# A helical minibinder against a bacterial octanoyltransferase

Our starting design was a 64-residue minibinder, two helices joined by a loop, set against a bacterial octanoyltransferase. All the structures and binding outcomes we will discuss were estimated by computation, and none was measured.

Target sequence: MIQVLNLGHVDYTTAQQLQTTLVDLRKRGVIQDTLLLLEHSPVITMGRNAKQKNIVASQEILAQRGVELIECDRGGDVTFHGPGQLVGYPIFDLRSLNPKIGVIEYVRRIEEVLIRSCGDLGIPTTRVEGLTGVWTVNEPQAKIAAIGVHISRAVTSHGFALNVTTDLDYFKLIVPCGISDKPVTSMQHELGKSLTLEEVMPVITRNFGFIFKEQVLWLESLNDLLPTPEDLPARAPETLRRLHEDDLHLG

Starting binder: MRREAEKMERLRREFDEIDQEIEKLAKESKGGNSAEFKKQLAKLMRRLSRVFQEMKREERRASR

In silico complex, binder last:
Amino acid sequence: MIQVLNLGHVDYTTAQQLQTTLVDLRKRGVIQDTLLLLEHSPVITMGRNAKQKNIVASQEILAQRGVELIECDRGGDVTFHGPGQLVGYPIFDLRSLNPKIGVIEYVRRIEEVLIRSCGDLGIPTTRVEGLTGVWTVNEPQAKIAAIGVHISRAVTSHGFALNVTTDLDYFKLIVPCGISDKPVTSMQHELGKSLTLEEVMPVITRNFGFIFKEQVLWLESLNDLLPTPEDLPARAPETLRRLHEDDLHLG
Amino acid sequence: MRREAEKMERLRREFDEIDQEIEKLAKESKGGNSAEFKKQLAKLMRRLSRVFQEMKREERRASR
């Protein structure tokens, strides 16, 4: 089961604190798989492979635009989050899936969810070999969604960012993931019309259920993340389960 | 600005304190009383949810 929570607008640091708590609860088998959906105030994040040269704007320009700069533990280089970008943070135990999956398959499934969701909303997208994220099919190929994850003892954090109505001018402040020759786009730009994050969320969550072969349950608040029933699945945390490294990062 | 920053810092500390209580509770109840664990966890999650909503409110005020 995937529990879905629409957090609305949340600052990046606050969402980091929440993810840390939920990752710990998920590692202990206290909560089920959870998908957080939200948007952030303007922020440039520097992942594990971030290069400072990929931040083009000065500190003064960032301050003028109201853009925070934050280091984080996701995979990947530099990216931007801001209003109108749908951010999704799956807090999943990959070993609890049937069949269980590794990190490469997990990222491929996120890509598939985003590709199918864009297609369902009328936007043809694809993968580009050697590049992260989800890209438009037509030339010039433009990045519509970014993916960067962290995995600790098989529990995921971070995830994806889909440009719905994102102010794309913010991307001029960076060279995203060191890719200077490929543009960014948004669903609004590709469709020639506006849509809300709330219109996109049901499509995303339906495709999460389809691709991960899990039931989807919408929750109203953090309170609803309370522990699962006492009868745990027979293959839930075993003393013989192999532990994964804390340093698995893909982006 | 100073009062807003100070309030946010207090909320972040309160969040961290609740997170530490949850971690301690989860450690102590490993293989223990699941009914009592669920009851105590529900109380902590309610407090966490309240603090989280207050942090969101302060973030909105600071962005005006």
């Amino acid at each position: 089961m995937i529990q879905v929570l629409n957090l609305g607008h949340v600052d990046y640091t606050t969402a980091q604190q929440l993810q840390t708590t939920l990752v710990d609860l998920r590692k202990r088998g206290v909560i089920q798989d959870t998908l957080l959906l939200l948007e952030h105030s303007p922020v440039i994040t520097m992942g594990r492979n971030a290069k400072q040269k990929n931040i083009v704007a000065s500190q003064e320009i960032l301050a003028q635009r109201g853009v925070e700069l934050i280091e984080c533990d996701r995979g990947g280089d530099v990216t931007f989050h801001g209003p109108g970008q749908l951010v999704g943070y799956p807090i999943f135990d990959l070993r609890s899936l049937n069949p269980k999956i590794g990190v490469i398959e997990y990222v491929r499934r996120i890509e598939e969810v985003l590709i199918r969701s864009c297609g369902d909303l009328g936007i043809p997208t694809t993968r580009v070999e050697g590049l992260t994220g989800v890209w438009t099919v037509n030339e010039p190929q433009a990045k519509i969604a970014a993916i960067g994850v962290h995995i600790s003892r098989a529990v995921t954090s971070h995830g994806f960012a889909l440009n719905v109505t994102t102010d794309l001018d913010y991307f001029k402040l960076i060279v995203p993931c060191g890719i200077s020759d490929k543009p960014v786009t948004s669903m609004q730009h590709e469709l020639g019309k506006s849509l809300t994050l709330e219109e996109v969320m049901p499509v995303i969550t339906r495709n999460f259920g389809f691709i991960f072969k899990e039931q989807v349950l919408w929750l109203e608040s953090l309170n609803d993340l309370l522990p699962t029933p006492e009868d745990l699945p027979a293959r839930a945390p075993e003393t013989l389960r192999r532990l994964h490294e804390d340093d698995l990062h893909l982006g | 600005m100073r009062r807003e920053a100070e309030k946010m810092e207090r909320l972040r500390r309160e969040f961290d304190e609740i997170d530490q209580e949850i971690e301690k509770l989860a450690k102590e109840s490993k293989g223990g009383n699941s009914a009592e664990f669920k009851k105590q966890l529900a109380k902590l999650m309610r407090r966490l949810s309240r603090v989280f909503q207050e942090m969101k409110r302060e973030e909105r005020r600071a962005s005006r």

The binder's first helix lay along the target helix bearing Thr14, Gln17 and Thr21, touching it through Arg12, Phe15, Asp16 and Asp19. The second helix brought Phe37, Leu41, Met45 and Phe52 against a largely hydrophobic stretch including the target's Val30, Leu25, Leu18 and Leu7. Farther along, the binder's Glu59 sat beside the target's Asp11.

Each variant was built from the best design so far, our baseline, and compared with it.

## Around the binder's loop

We begin with E23M and F37V together. The binder's Glu23 had grazed the target's Arg28, and Phe37 had rested on its Val30. According to the prediction, the pair made the binder far worse at holding the target. The pose shifted, Met23 only brushed the target's Thr21, and Val37 found no lasting partner. Valine may have been too short to reach, though either replacement could have contributed.

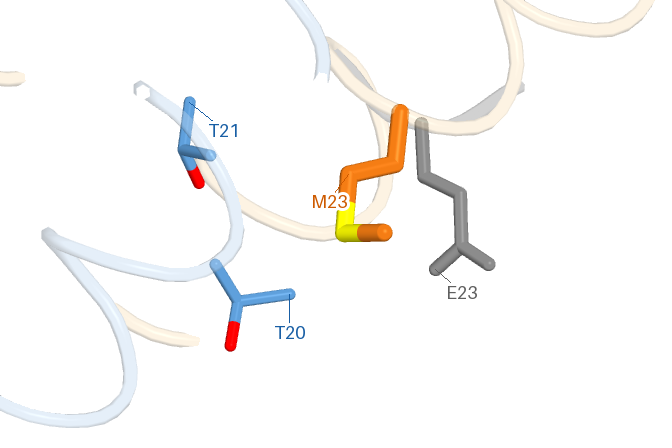
E23M near the target's Thr20 and Thr21, with the old binder laid onto the new pose; close-ups show the old side chain gray, the new one orange and target residues blue. Only one of the repeated predictions is pictured each time, with dashes for its possible hydrogen bonds; only those that persist from model to model count as bonds in the text.

K38R replaced a lysine that hydrogen-bonded to the backbone of the target's Thr228. Toward the target, this variant was predicted to be much the weaker binder. Arg38 made no consistent contact, and the binder's distant Arg12 left the target's Gln17 for a salt bridge with Asp11. The charge was preserved, so perhaps arginine's broader tip suited that backbone site less well.

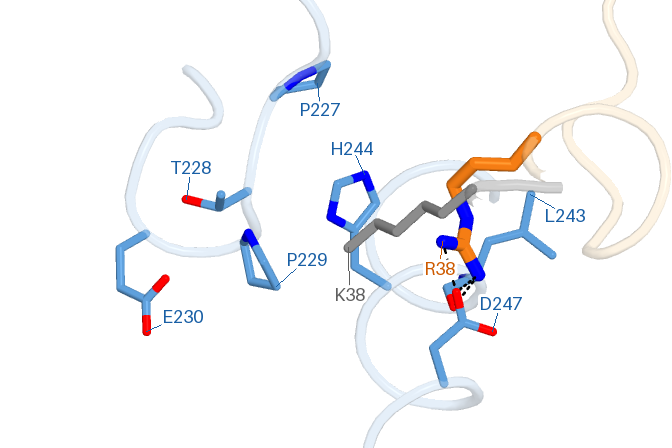
K38R near the target's Pro227, Thr228 and Pro229.

E23Y changed only the glutamate that skimmed the target's Arg28. Benchmarked against the baseline, it ranked lower for predicted binding. Tyr23 leaned on the target's Thr20, the pose shifted, and the binder's Arg12 lost contacts with the target's Thr13, Thr14 and Gln17. Both variants lacking Glu23 had moved, suggesting that its negative charge near Arg28 helped position the helix.

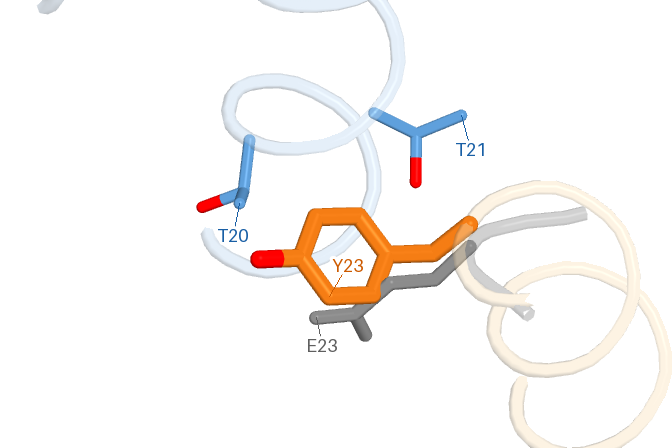
E23Y beside the target's Thr20 and Thr21, with the old binder laid onto the new pose.

N33H altered a loop asparagine with no regular target partner. Introduced into this binder, it was a predicted improvement for binding, and it became the baseline. His33 lightly touched the target's Gly29, Val30, Thr228 and Glu230. The ring may have extended the interface's edge, but such faint contacts hardly explained the gain.

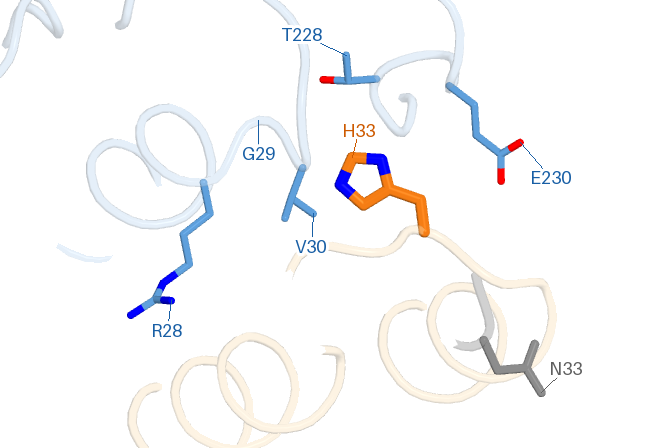
N33H near the target's Gly29, Val30, Thr228 and Glu230, with the old binder laid onto the new pose.

## The surface around the target's Thr14

M55V and E59D came together. The binder's Met55 had lain against the target's Thr14, while Glu59 hydrogen-bonded to Thr14 and the backbone of Asp11, close to that aspartate's like charge. The pair likely made a far looser binder than the baseline. Val55 still reached Thr14. Asp59 traded the old hydrogen bonds for one to the target's His9, yet stayed near Asp11. Shortening the acid plausibly gave up good bonds without relieving repulsion, although valine, a poorer helix former, may also have mattered.

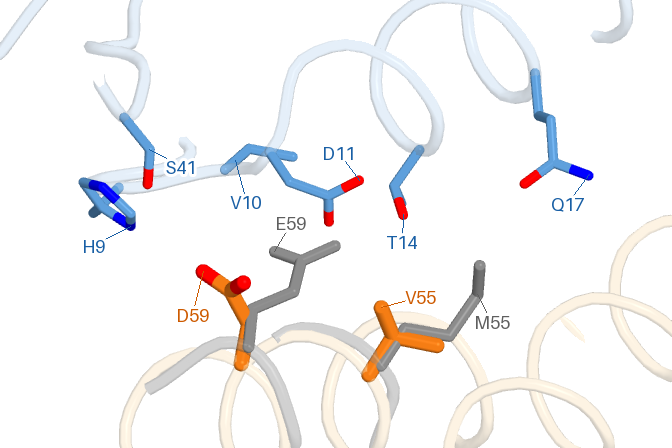
M55V and E59D near the target's His9, Asp11 and Thr14.

F52G removed a ring nestled among the target's Leu7, Val10, Thr14, Leu18 and Leu222. It deserves a look because it severely impaired predicted binding. The binder could no longer be placed reliably on the target. Glycine presumably left that hydrophobic patch uncovered while also loosening the helix.

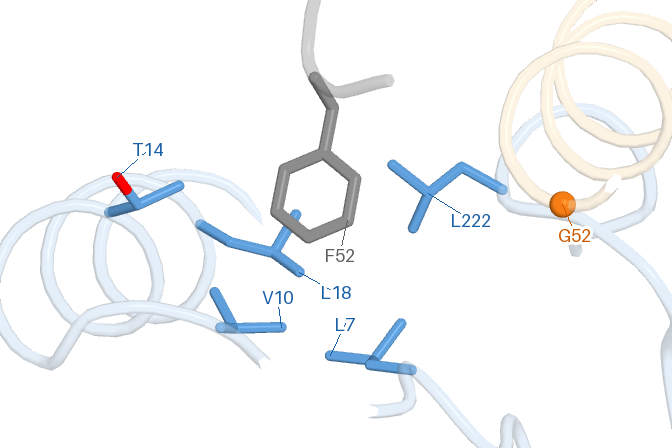
F52G facing the target's Leu7, Val10, Leu18 and Leu222, with the variant laid onto the earlier design's pose.

R12A trimmed an arginine that lay against the target's Thr13 and Gln17 and hydrogen-bonded to Thr14 and Gln17. By the prediction, the binder became worse at holding the target. Ala12 kept only a hydrogen bond from its own backbone to Gln17, so the long side chain had probably supplied useful packing and polar contact.

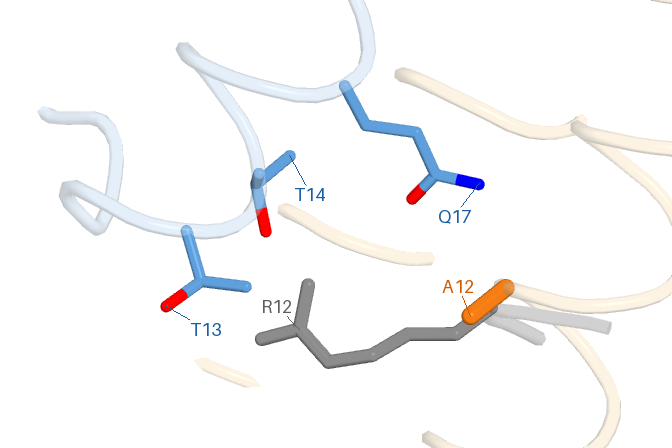
R12A near the target's Thr13, Thr14 and Gln17.

R12Q put a neutral amide in place of the same arginine, with its contacts to the target's Thr13, Thr14 and Gln17. This variant was modelled as the weaker binder. Gln12 merely grazed Gln17, and the binder's Asp19 stopped resting against the target's Thr21. Polarity alone apparently could not substitute for arginine.

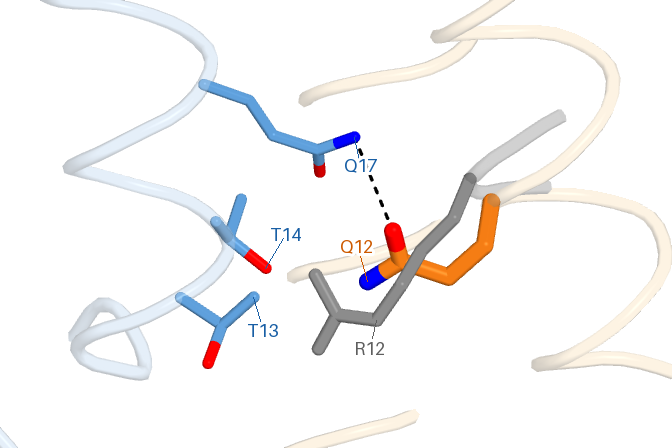
R12Q near the target's Thr13, Thr14 and Gln17.

M8I and M55F replaced two methionines at the target's Thr14, the first touching it faintly and the second more firmly. Against the baseline, the variant ranked far lower for predicted binding. Ile8 lost touch, while Phe55 remained on Thr14. The binder's Leu48 gained contacts with the target's Leu18 and Thr21, but Asp19 and Arg46 lost packing. A rigid ring may have fitted less easily than flexible methionine, though neither replacement was tried alone.

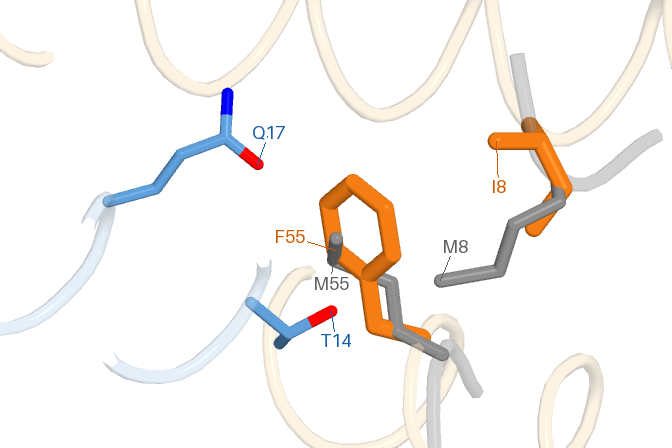
M8I and M55F near the target's Thr14 and Gln17.

## Along the second helix

K30R and S49Y changed two lightly engaged residues. The binder's Lys30 had brushed the target's Glu238, and Ser49 had skimmed Ser221, Leu222 and Asn223. Together they were a large setback for computed binding. Arg30 held no stable contact, while Tyr49 pressed against Ser221 and Leu222, and the binder's Met45 lost the target's Asn223. Tyrosine's bulk may have disturbed the fit, but we cannot separate it from the loop replacement.

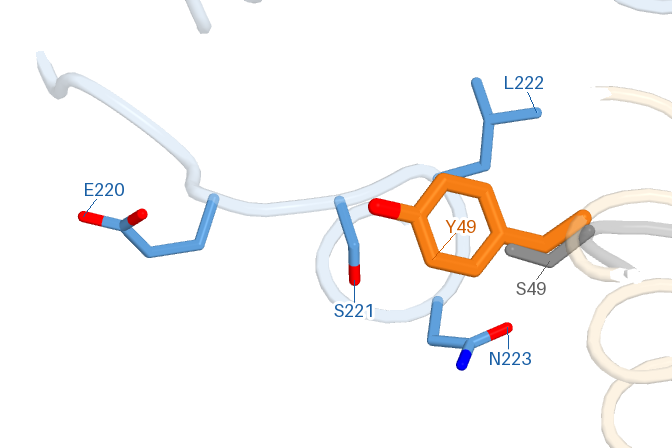
S49Y beside the target's Ser221, Leu222 and Asn223.

Next came L41G with E59L. The binder's Leu41 had rested on the target's Val30, and Glu59 had hydrogen-bonded to Thr14 and the Asp11 backbone. The pair was expected to make a much looser binder. No dependable binding arrangement emerged. Glycine removed hydrophobic bulk and could have weakened the helix, while leucine's side chain could not hydrogen-bond. Either might have been responsible.

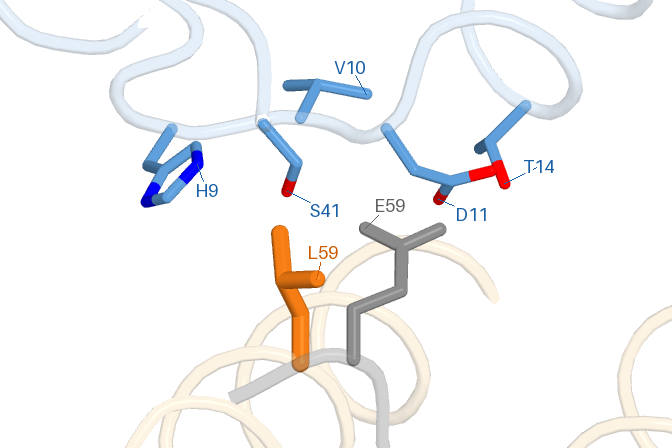
E59L near the target's His9, Asp11 and Thr14.

## Beside the target's Asp11 and Gln17

R12K kept the positive charge of the arginine that touched the target's Thr13, Thr14 and Gln17. It merits attention because it sharply impaired predicted binding. Lys12 settled on no target residue, and the binder's Phe37 lost the target's Val30. Charge alone therefore seemed insufficient; arginine's flat tip, with several hydrogen-bond donors, may have been what counted. Why lysine fared worse than alanine remained unclear.

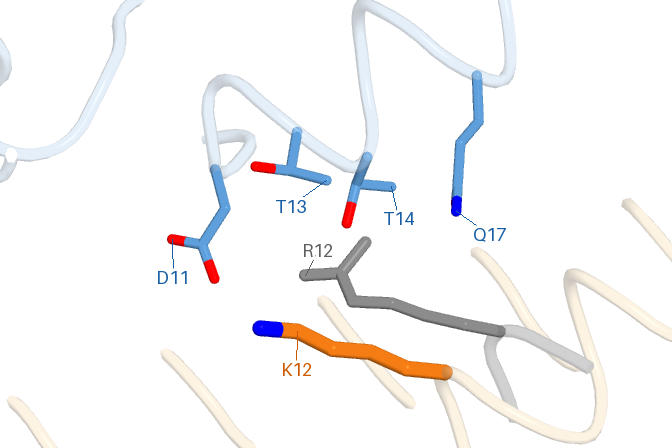
R12K near the target's Asp11, Thr13, Thr14 and Gln17.

R12N offered a short amide in place of the arginine spanning the target's Thr13, Thr14 and Gln17. The prediction had it holding the target less well. Asn12 hydrogen-bonded to Gln17 but reached neither threonine. Like the other substitutes, it seemed to lack arginine's combination of length and hydrogen-bonding capacity.

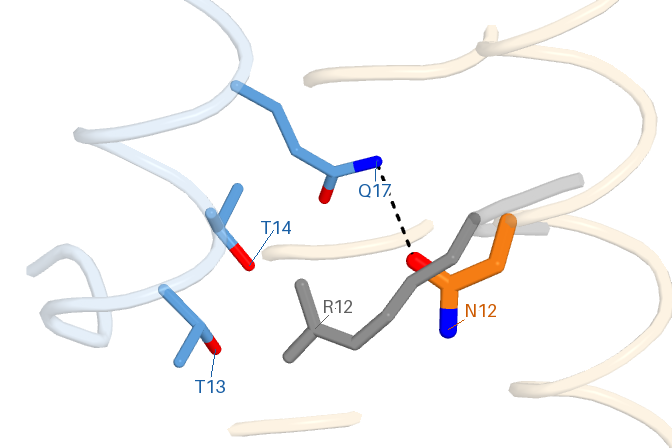
R12N near the target's Thr13, Thr14 and Gln17.

E59H replaced the glutamate that hydrogen-bonded to the target's Thr14 and Asp11 backbone while sitting near Asp11's negative charge. This variant was computed to be the stronger binder and became the baseline, with His33 retained. His59 lay against Asp11 and hydrogen-bonded to the target's Ser41. The binder's Arg12 gained a salt bridge to Asp11, and Leu41 and Met45 met the target's Leu226. Histidine probably removed repulsion while still hydrogen-bonding, a combination neither aspartate nor leucine offered.

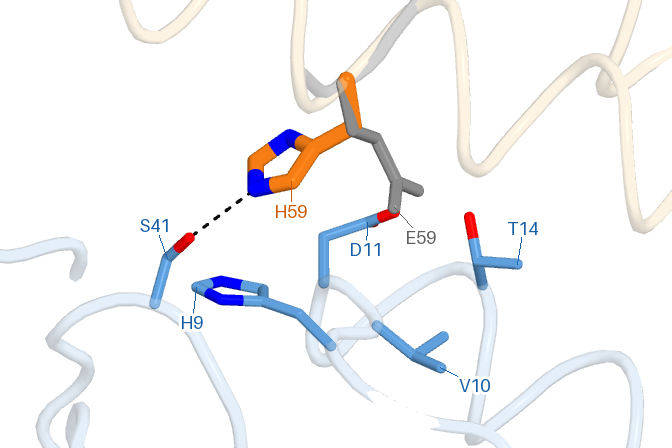
E59H near the target's Asp11, Thr14 and Ser41.

D16A and D19T replaced two acids on the first helix. Asp16 had hydrogen-bonded to the target's Gln17, and Asp19 had both leaned on and hydrogen-bonded to Thr21. Compared with the baseline, the variant ranked higher for predicted binding, and both replacements were carried forward.

Ala16 only brushed Gln17, and Thr19 grazed Gln17 and Thr21. Elsewhere, the binder's Phe15 gained the target's Thr14, Ile22 met Thr21, and the Ala26 backbone hydrogen-bonded to Arg28, although Arg12 lost several earlier contacts. Shedding charges that were costly to bury may have let the helix settle differently, but neither replacement can take the credit alone.

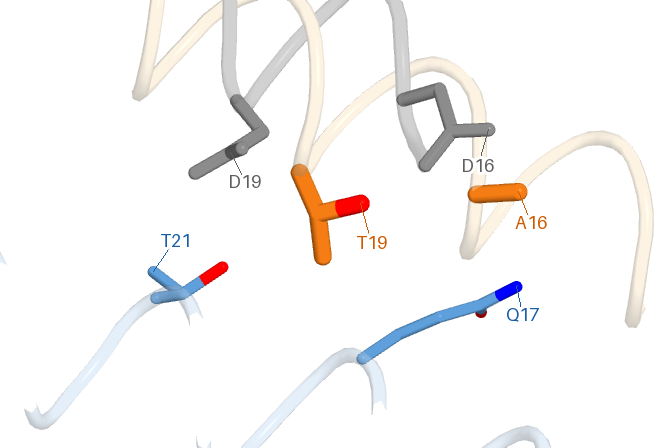
D16A and D19T beside the target's Gln17 and Thr21.

## Facing the target's Asn223

S49H enlarged a serine that by now sat against the target's Asn223 and hydrogen-bonded to it. In this binder, the replacement was a predicted setback for binding. His49 instead contacted the target's Ser221 and Leu222 and hydrogen-bonded to the Leu222 backbone. Tyrosine had reached the same two residues, suggesting that rings here gained contact at the expense of the fit beside Asn223.

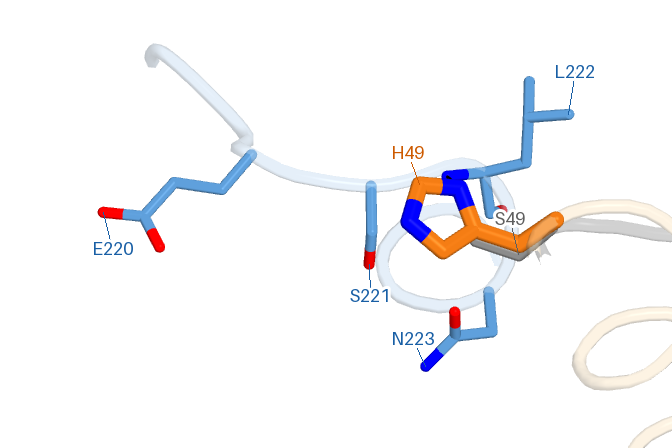
S49H beside the target's Ser221, Leu222 and Asn223.

## What this target wants

The best design carried D16A, D19T, N33H and E59H. Its predicted binding was far better than the starting design's, and its interface was modelled with confidence.

Final binder: MRREAEKMERLRREFAEITQEIEKLAKESKGGHSAEFKKQLAKLMRRLSRVFQEMKREHRRASR

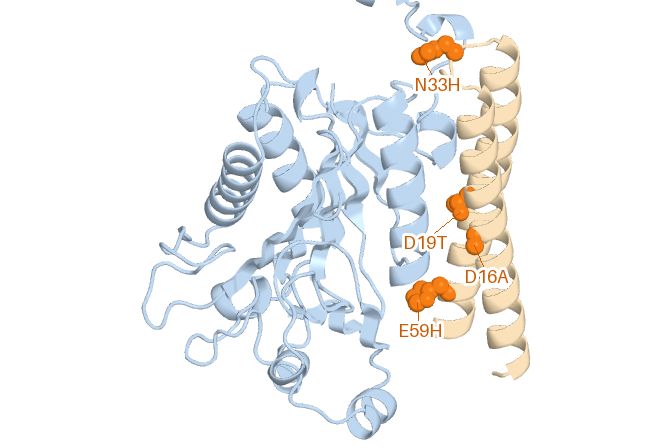
The whole final complex, with the target pale blue, the binder pale orange and side chains that differ from the start as orange spheres.

The predictions favored a hydrophobic face on the binder's second helix. Phe52, covering the target's Leu7, Val10 and Leu222, had the clearest support. Phe37 met the target's Val30, Leu41 met Leu25 and Leu226, Met45 and Leu48 met Leu222, and Met55 met Thr14, though none of these was tested alone. On the first helix, Phe15 and Ile22 added packing against the target's Leu18 and Thr21.

Around that core, the predictions favored arginine at binder position 12, ultimately salt-bridged to the target's Asp11, and histidine at 59, ultimately hydrogen-bonded to its His9. They also preferred histidine at 33, small neutral residues at 16 and 19 as a pair, and keeping Glu23, Lys38 and the compact Ser49 beside the target's Asn223.

They argued against glycine in the hydrophobic face, rings at positions 23 and 49, an acid facing the target's Asp11, and assuming that lysine and arginine are interchangeable.